User: The target is a restriction endonuclease from Microvirga sp. VF16, possibly just one domain of it, and the starting design is a 92-residue minibinder.

Target: MTGREFELYCRDILQEAGWRAALTPGSGDQGADIIAEKEDRRVVIQCKFYNGTVGNKAVQEAYAAAAFQDAPYAVVVTNSVFTKSAHQLAHKNGVLLMHHSDLPRLELIVTSGAGSR

Starting design: HEEEEEEEEEERERLEIQLEILAETLEYQLEDFLERVRKKGSEKMAEEGIEVLEDLRELFKEAENEETRDEGEEILSRFERKLRELREELRQ

This is the structural model for those sequences.
Amino acid sequence: MTGREFELYCRDILQEAGWRAALTPGSGDQGADIIAEKEDRRVVIQCKFYNGTVGNKAVQEAYAAAAFQDAPYAVVVTNSVFTKSAHQLAHKNGVLLMHHSDLPRLELIVTSGAGSR
Amino acid sequence: HEEEEEEEEEERERLEIQLEILAETLEYQLEDFLERVRKKGSEKMAEEGIEVLEDLRELFKEAENEETRDEGEEILSRFERKLRELREELRQ
Repeated sequence: MTGREFELYCRDILQEAGWRAALTPGSGDQGADIIAEKEDRRVVIQCKFYNGTVGNKAVQEAYAAAAFQDAPYAVVVTNSVFTKSAHQLAHKNGVLLMHHSDLPRLELIVTSGAGSR
Repeated sequence: HEEEEEEEEEERERLEIQLEILAETLEYQLEDFLERVRKKGSEKMAEEGIEVLEDLRELFKEAENEETRDEGEEILSRFERKLRELREELRQ
């Protein structure tokens, strides 16, 4: 599975969960990989398909992408695990850290107050 | 002063909720990670995983909810042991 295939996989999960989810053109460097909307909630999602662990850079990218999109929710989704420093930065900045297995519960997670910019 | 206290409380609440969310699927996440280390991993990947699990155990100790603390620590300890065994296999 490639990083692009992971993005499509994540989008499909979100669509099955009732989100209007679309891949963004020219993403990765300056914007989000996925923008998901449901009931006027807008979530910017960065996807990280790694063999190793996911660190602070992914959190910084998601935060910046949400700011660029003027979106209230920023998410990093991975196939792997996040480091302690990524968790620390994420809860400080209001970024949500998720594994792809969490995606069916995105609406519940967003409404819980866990991550709001 | 008052603004700083509110911001710190919000950060703590976000951390608590994040840990609860993590705990619900943690076992599945770690099983998936362990499988990737078995298939494509290296001693270095295993070592990075062990460090992350040790750090996450310390983070879960800070959870206010006892069930979250206990569940997180149990799962992380179990998978840290599995990952250490795999690292040893990769060294040989």

How does the design sit?

Expert: All structures and binding effects here are computed, not measured. The binder's first helix runs from the target's H91 and K92, past A114, R105, D102 and H99, to S80 and V81. Its second helix lies against the target's N51, T53, T83, K84 and H87. Each trial changes the parent sequence, meaning the best binder so far.

User: Binder K40 only grazes the target's N51. If K40->L were made, would binding suffer?

Expert: No, predicted binding improves greatly. L40 packs against N51, and binder Q29 gains a hydrogen bond to the target's S80 backbone. Leucine probably offers a firmer surface than flexible, charged lysine. The parent sequence now includes L40.

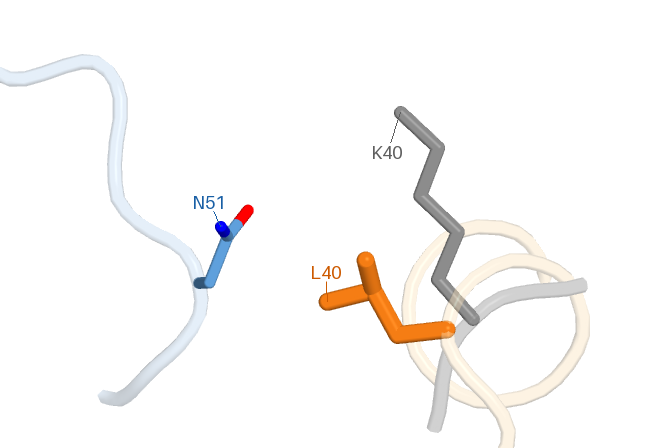
K40->L beside target N51, with the old side chain gray, the new one orange and target residues blue. In every panel, a dashed line is a polar contact in that particular model; some don't hold up in repeat predictions, and the text doesn't count them.

User: Binder E11 forms a salt bridge with target K92, while R14 hydrogen-bonds to the target's H91 and K92 backbone and touches A114. Is E11->K + R14->W a stronger binder than the parent sequence?

Expert: No, it is predicted to be far weaker, with no reliable placement on the target. Lysine may repel K92, and bulky tryptophan may not reproduce arginine's hydrogen bonds. Either could be responsible.

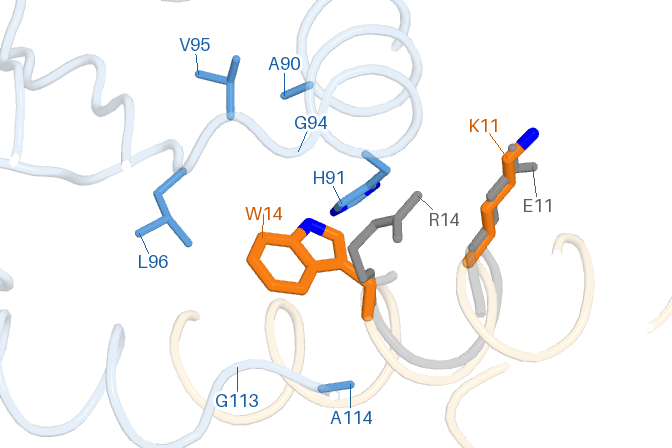
E11->K + R14->W near target H91, G94 and A114.

User: Binder L15 rests on target H91, and L34 has no lasting target contact. True or false: L15->F + L34->V binds less tightly.

Expert: True, in the prediction. F15 still meets H91 and V34 stays off the target, but binder Q29 and D32 lose hydrogen bonds to the target's S80 and H99. The helix may have shifted, though the contacts don't reveal which change is responsible.

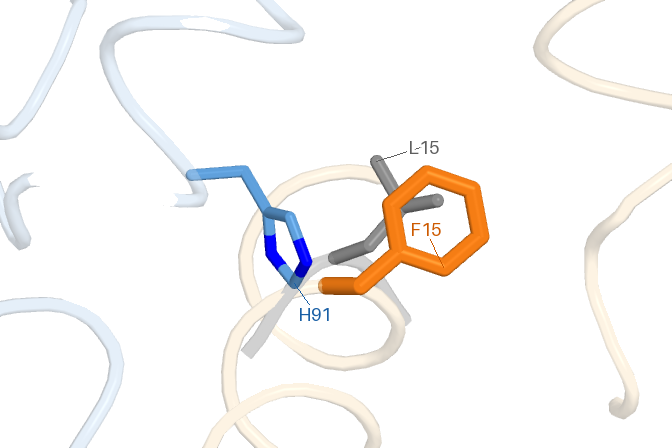
L15->F beside target H91.

User: Binder E24 packs against target R105 and forms a salt bridge with it. Is E24->N a gain, a loss or neutral?

Expert: A predicted loss. Shorter, uncharged asparagine hardly reaches R105, so the missing charge pair and packing are the likely cost.

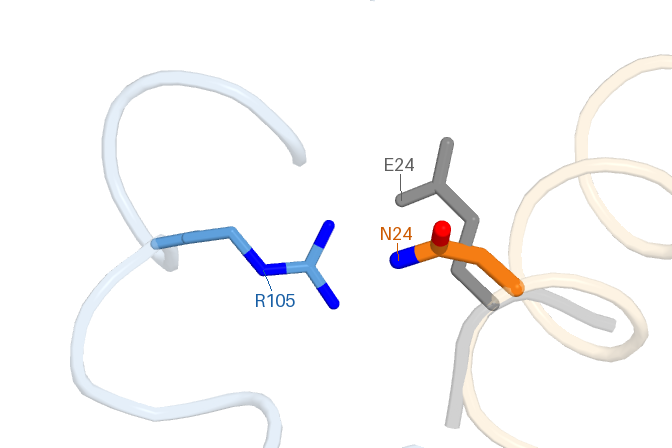
E24->N beside target R105.

User: Binder I17 lies against target A114, and Y28 brushes target H99 and S101. I17->T + Y28->I: keep or toss?

Expert: Either, as predicted binding is about the same. T17 still meets A114, and I28 is as loosely engaged as tyrosine was, suggesting neither original side chain is essential. The parent sequence stays as it is.

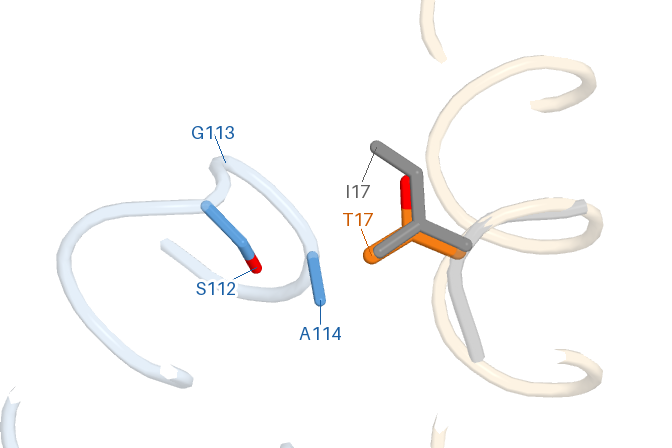
I17->T near target S112, G113 and A114.

User: Binder R14 bonds to the target's H91 and K92 backbone, I17 touches its A114, and L40 its N51. Should I expect R14->I + I17->V + L40->Y to leave binding intact?

Expert: Expect it to become much worse, with no trustworthy bound model. Isoleucine's side chain cannot donate hydrogen bonds, and tyrosine may be too large beside N51, but these effects can't be separated.

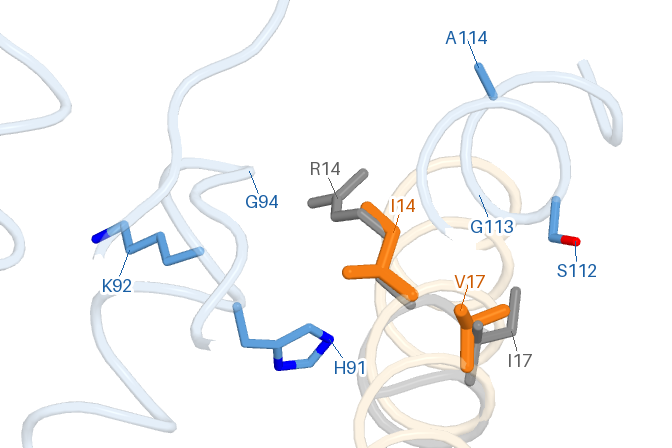
R14->I and I17->V near target H91, K92 and A114.

User: Binder L15 and Q18 both touch target H91, Q18 also bonds to the target's V95 and A114 backbone, and E24 pairs with its R105. Would binding suffer with L15->F + Q18->N + E24->A?

Expert: Yes, heavily, by prediction. F15 stays on H91, but N18 loses the backbone bonds and A24 the salt bridge. Both shortened side chains probably fall short of their partners.

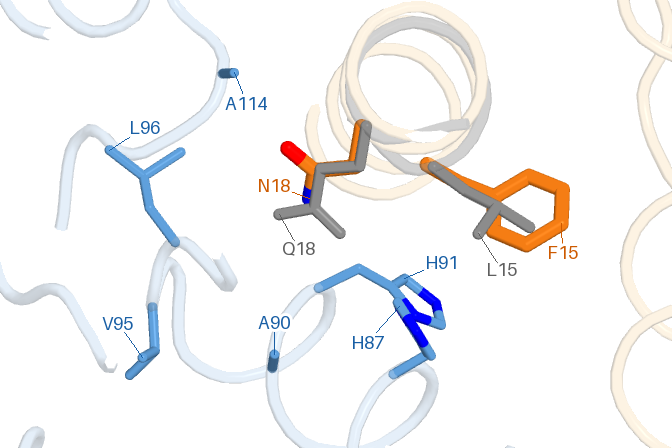
Q18->N and L15->F near target H91, V95 and A114.

User: Binder R14 holds the target backbone at H91 and K92, E24 pairs with its R105, and T25 hydrogen-bonds to its D102. Is R14->K + E24->N + T25->S a stronger binder?

Expert: No, it is modelled as equivalent, and the parent sequence stands. K14 and N24 make only glancing contact, while S25 keeps the D102 bond. Binder Q18 gains a hydrogen bond to target H91, and L22 meets target H87. These may offset E24->N, which hurts on its own. R14's backbone bonds appear dispensable in this combination.

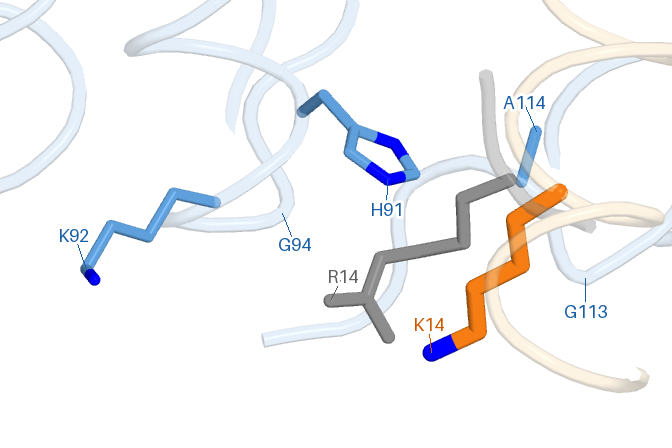
R14->K near target H91, K92 and A114.

User: Binder E11 pairs with target K92, and E48 skims target G52 and T53. True or false: E11->R + E48->R binds less tightly.

Expert: True, far less tightly in the prediction, which finds no dependable binding position. A positive charge facing K92 is again a suspect, although reversing the charge at 48 could also matter.

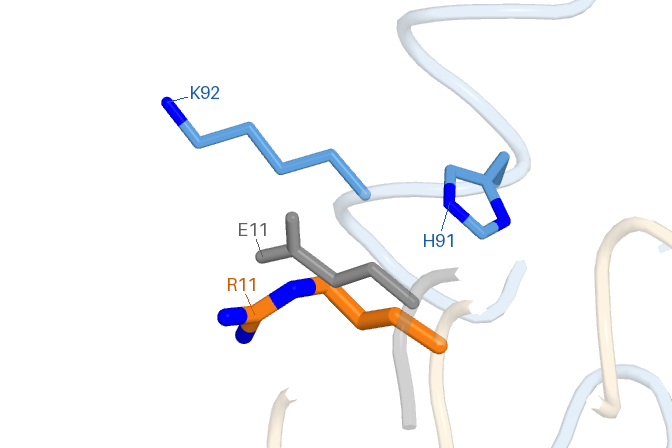
E11->R near target H91 and K92.

User: Besides binder E11 on target K92 and L15 on target H91, F33 packs against the target's T53, S80 and V81. Is E11->K + L15->F + F33->L a gain, a loss or neutral?

Expert: A large predicted loss. K11 trades the salt bridge for a bond to K92's backbone, F15 remains on H91, and L33 scarcely touches the target. Leucine may underfill the space the ring occupied, though the other changes have both appeared in weaker variants too.

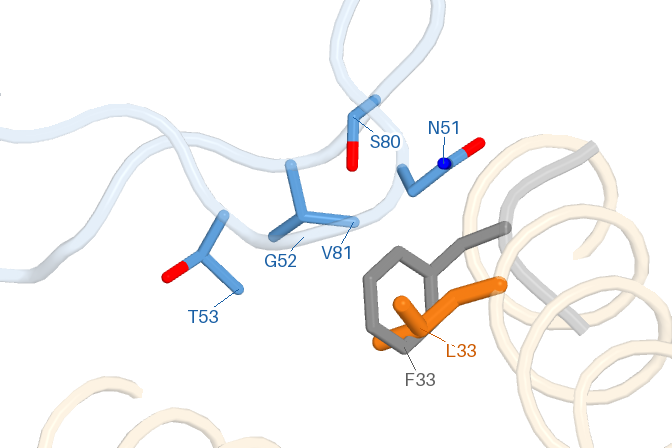
F33->L near target T53, S80 and V81.

User: Binder I17 touches target A114, Q18 bonds to the target's V95 and A114 backbone, and F33 covers its T53, S80 and V81. I17->F + Q18->M + F33->Y: keep or toss?

Expert: Toss; predicted binding falls sharply and no convincing complex emerges. Methionine lacks glutamine's hydrogen-bonding amide, and the added bulk at 17 and 33 may crowd the interface.

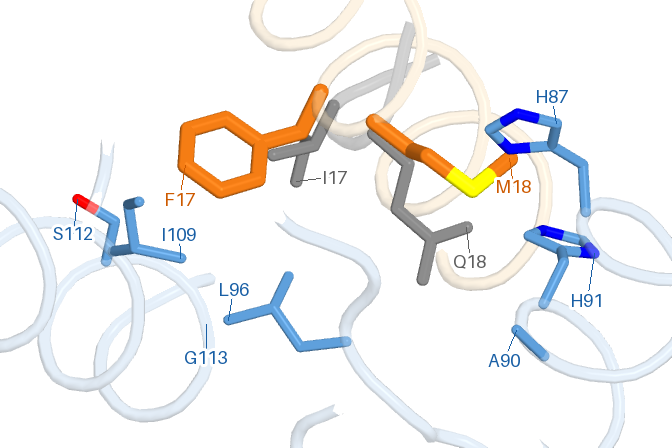
Q18->M and I17->F near target H91, L96 and S112.

User: Binder T25 bonds to target D102, Y28 brushes target H99 and S101, and Q29 bonds to the target's S80 backbone while touching V81 and H99. Should I expect T25->S + Y28->E + Q29->A to change binding?

Expert: Yes, expect it to improve. S25 keeps the D102 bond, E28 packs against H99 and S101, and A29 retains only H99. Smaller side chains may let the helix settle better, though no single change can be credited. All three enter the parent sequence.

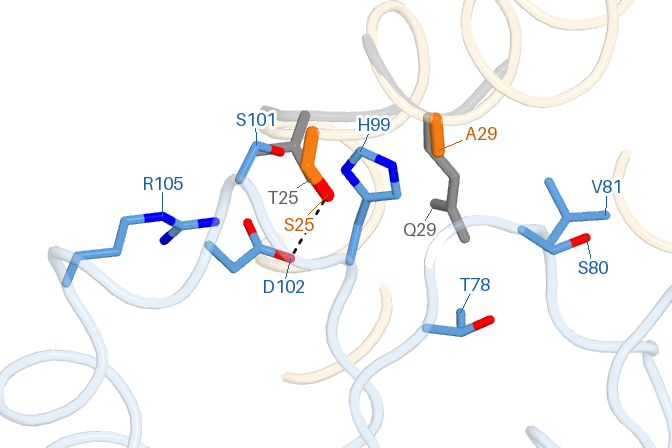
Q29->A and T25->S near target S80, H99 and D102.

User: Binder S25 hydrogen-bonds to target D102. If S25->M were made, would binding suffer?

Expert: Yes, severely: the prediction no longer places the binder with confidence. Serine and threonine both offer D102 a hydroxyl on a small side chain. Methionine has none and probably needs too much room.

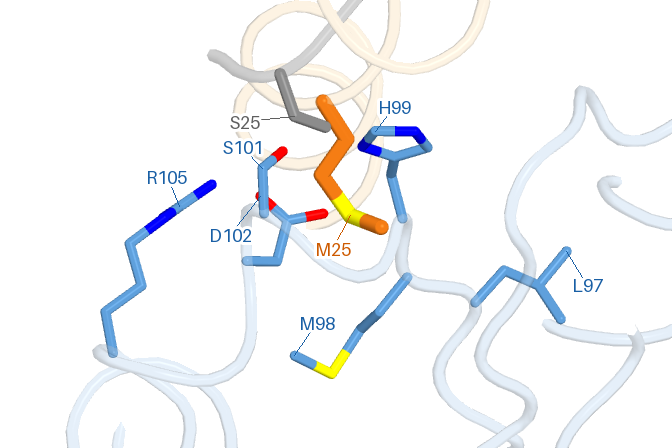
S25->M laid onto the earlier design's pose, near target H99, D102 and R105.

User: Binder E11 pairs with target K92, and V52 sits on target T53 and T83. Is E11->D + V52->E a stronger binder?

Expert: Yes, it is predicted to be stronger. D11 gives up the salt bridge but packs on target H91 and bonds to it through its own backbone. E52 keeps valine's contacts and adds a hydrogen bond to the target's K84 backbone. That added reach may help, but neither change is tested alone. Both join the parent sequence.

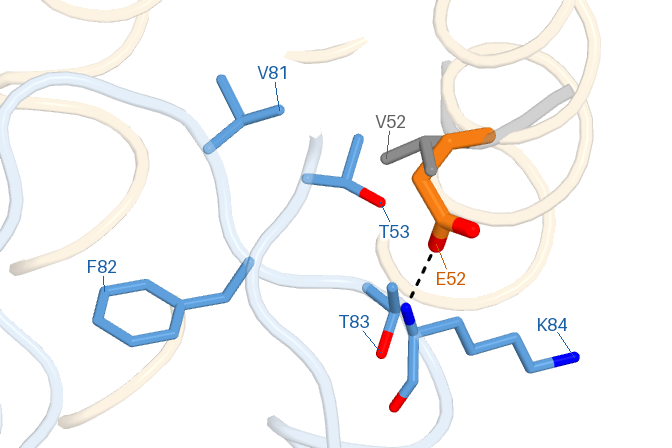
V52->E near target T53, T83 and K84.

User: Binder A29 rests on target H99. True or false: A29->L binds less tightly.

Expert: True, and the predicted drop is large. L29 adds contact with target S80 and V81, yet binder Q18 loses its bonds to target H91 and A114. Glutamine was accommodated here, so size alone is an incomplete explanation. Leucine's branched, nonpolar shape may push the helix out of position.

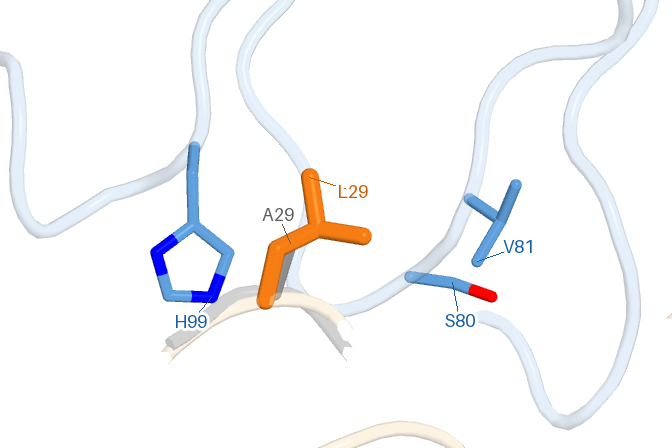
A29->L near target S80, V81 and H99.

User: Binder A29 touches target H99, F33 covers target G52, T53 and V81, and R36 lies on target F49 and bonds to N51. Is A29->L + F33->Y + R36->T a gain, a loss or neutral?

Expert: A large predicted loss, with no credible docked arrangement. A29->L is already damaging alone, so this says little about the others, though threonine is probably too short to replace R36.

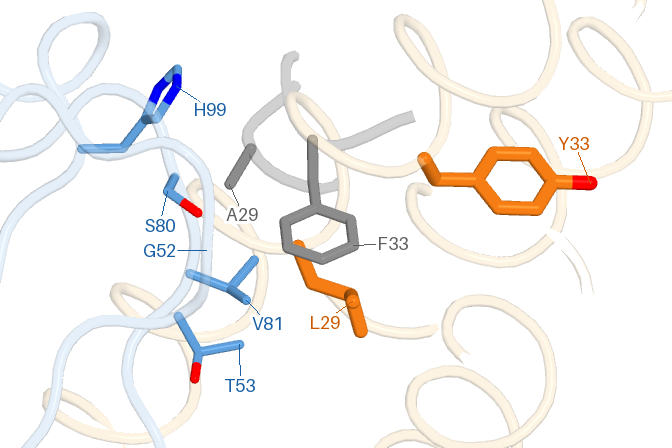
F33->Y and A29->L laid onto the earlier design's pose, near target T53, V81 and H99.

User: Binder E58 grazes target K84, and E62 has no consistent target contact. E58->P + E62->P: keep or toss?

Expert: Toss; binding is computed to be far worse, and the binder's placement is uncertain. Little direct contact is at stake, but proline lacks the backbone NH a helix needs, so the second helix probably distorts.

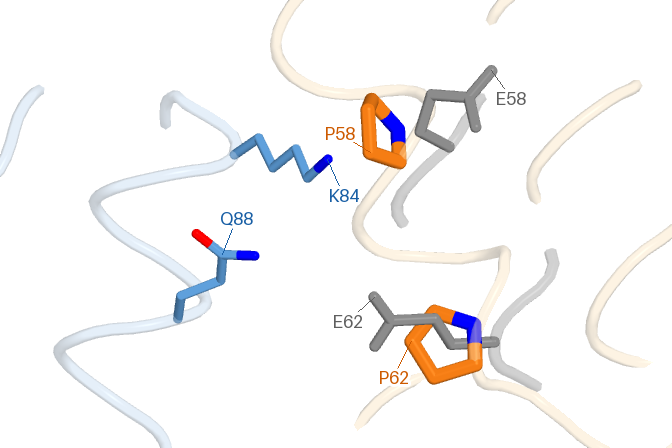
E58->P + E62->P laid onto the earlier design's pose, near target K84 and Q88.

User: Binder I21 packs on target I109 and bonds through its backbone to target R105, while L40 meets target N51. Should I expect I21->M + L40->H to leave binding intact?

Expert: Expect it to worsen. M21 keeps I109 but loses the R105 bond, H40 has no stable contact, and binder R36 loses its bond to N51. Lost packing at 40 would fit the earlier benefit of leucine, though M21 may contribute.

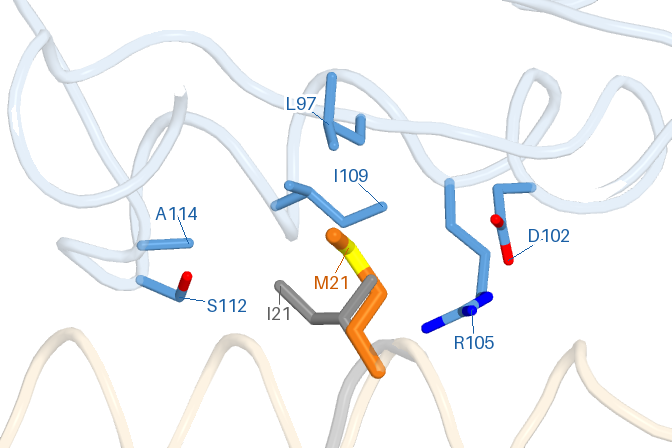
I21->M near target R105, I109 and S112.

User: Binder L56 packs against target K84. Would binding suffer with L56->D?

Expert: Yes, greatly, by prediction, and no reliable complex forms. Aspartate might seem a good partner for lysine, but leucine probably packs on its hydrocarbon stem and supports the helix. A short, charged side chain does both poorly.

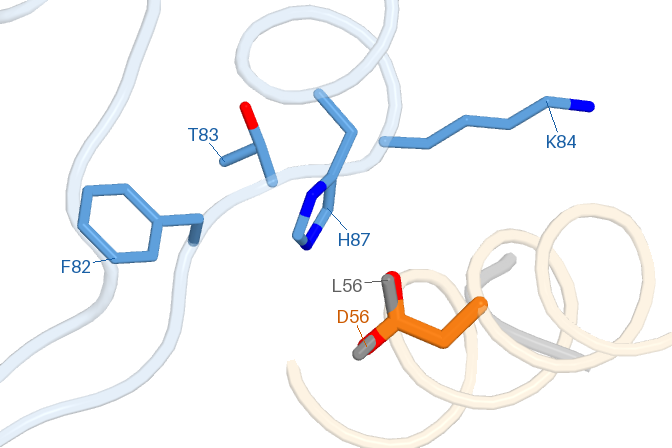
L56->D near target T83, K84 and H87.

User: Which design is best overall?

Expert: The one carrying E11->D + T25->S + Y28->E + Q29->A + K40->L + V52->E. It has a confidently modelled interface and is predicted to bind far better than the starting design.

Final design: HEEEEEEEEEDRERLEIQLEILAESLEEALEDFLERVRKLGSEKMAEEGIEELEDLRELFKEAENEETRDEGEEILSRFERKLRELREELRQ

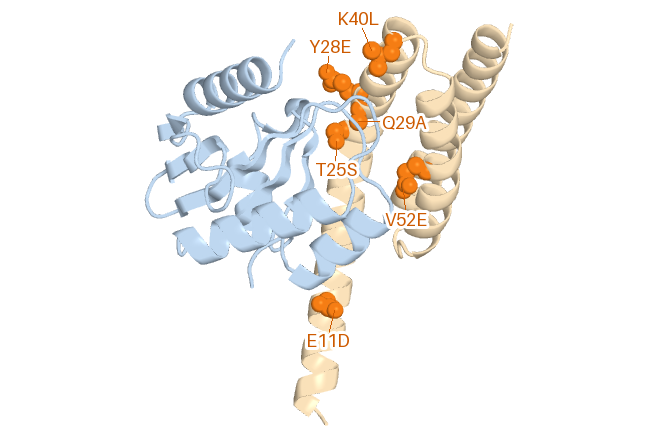
The whole final complex, with the target pale blue, the binder pale orange and side chains that differ from the start as orange spheres.

User: What does this target want from a binder?

Expert: Single changes give the clearest evidence. The predictions favor leucine at binder 40 against target N51, a small hydroxyl side chain at 25 for target D102, glutamate at 24 beside target R105, and leucine at 56 against target K84. At 29, facing target H99, alanine fares far better than leucine.

Combined changes suggest, less firmly, an acidic residue at binder 11 and glutamine at 18 around target H91, arginine or lysine at 14, phenylalanine at 33 over target V81, and glutamate at 28 and at 52, the latter reaching the target's K84 backbone.

The predictions argue against methionine at 25, leucine at 29 and aspartate at 56, and probably against positive charge at 11 and prolines in the second helix. They favor side chains that fit their partners, since added contact at one position can cost hydrogen bonds farther along the helix.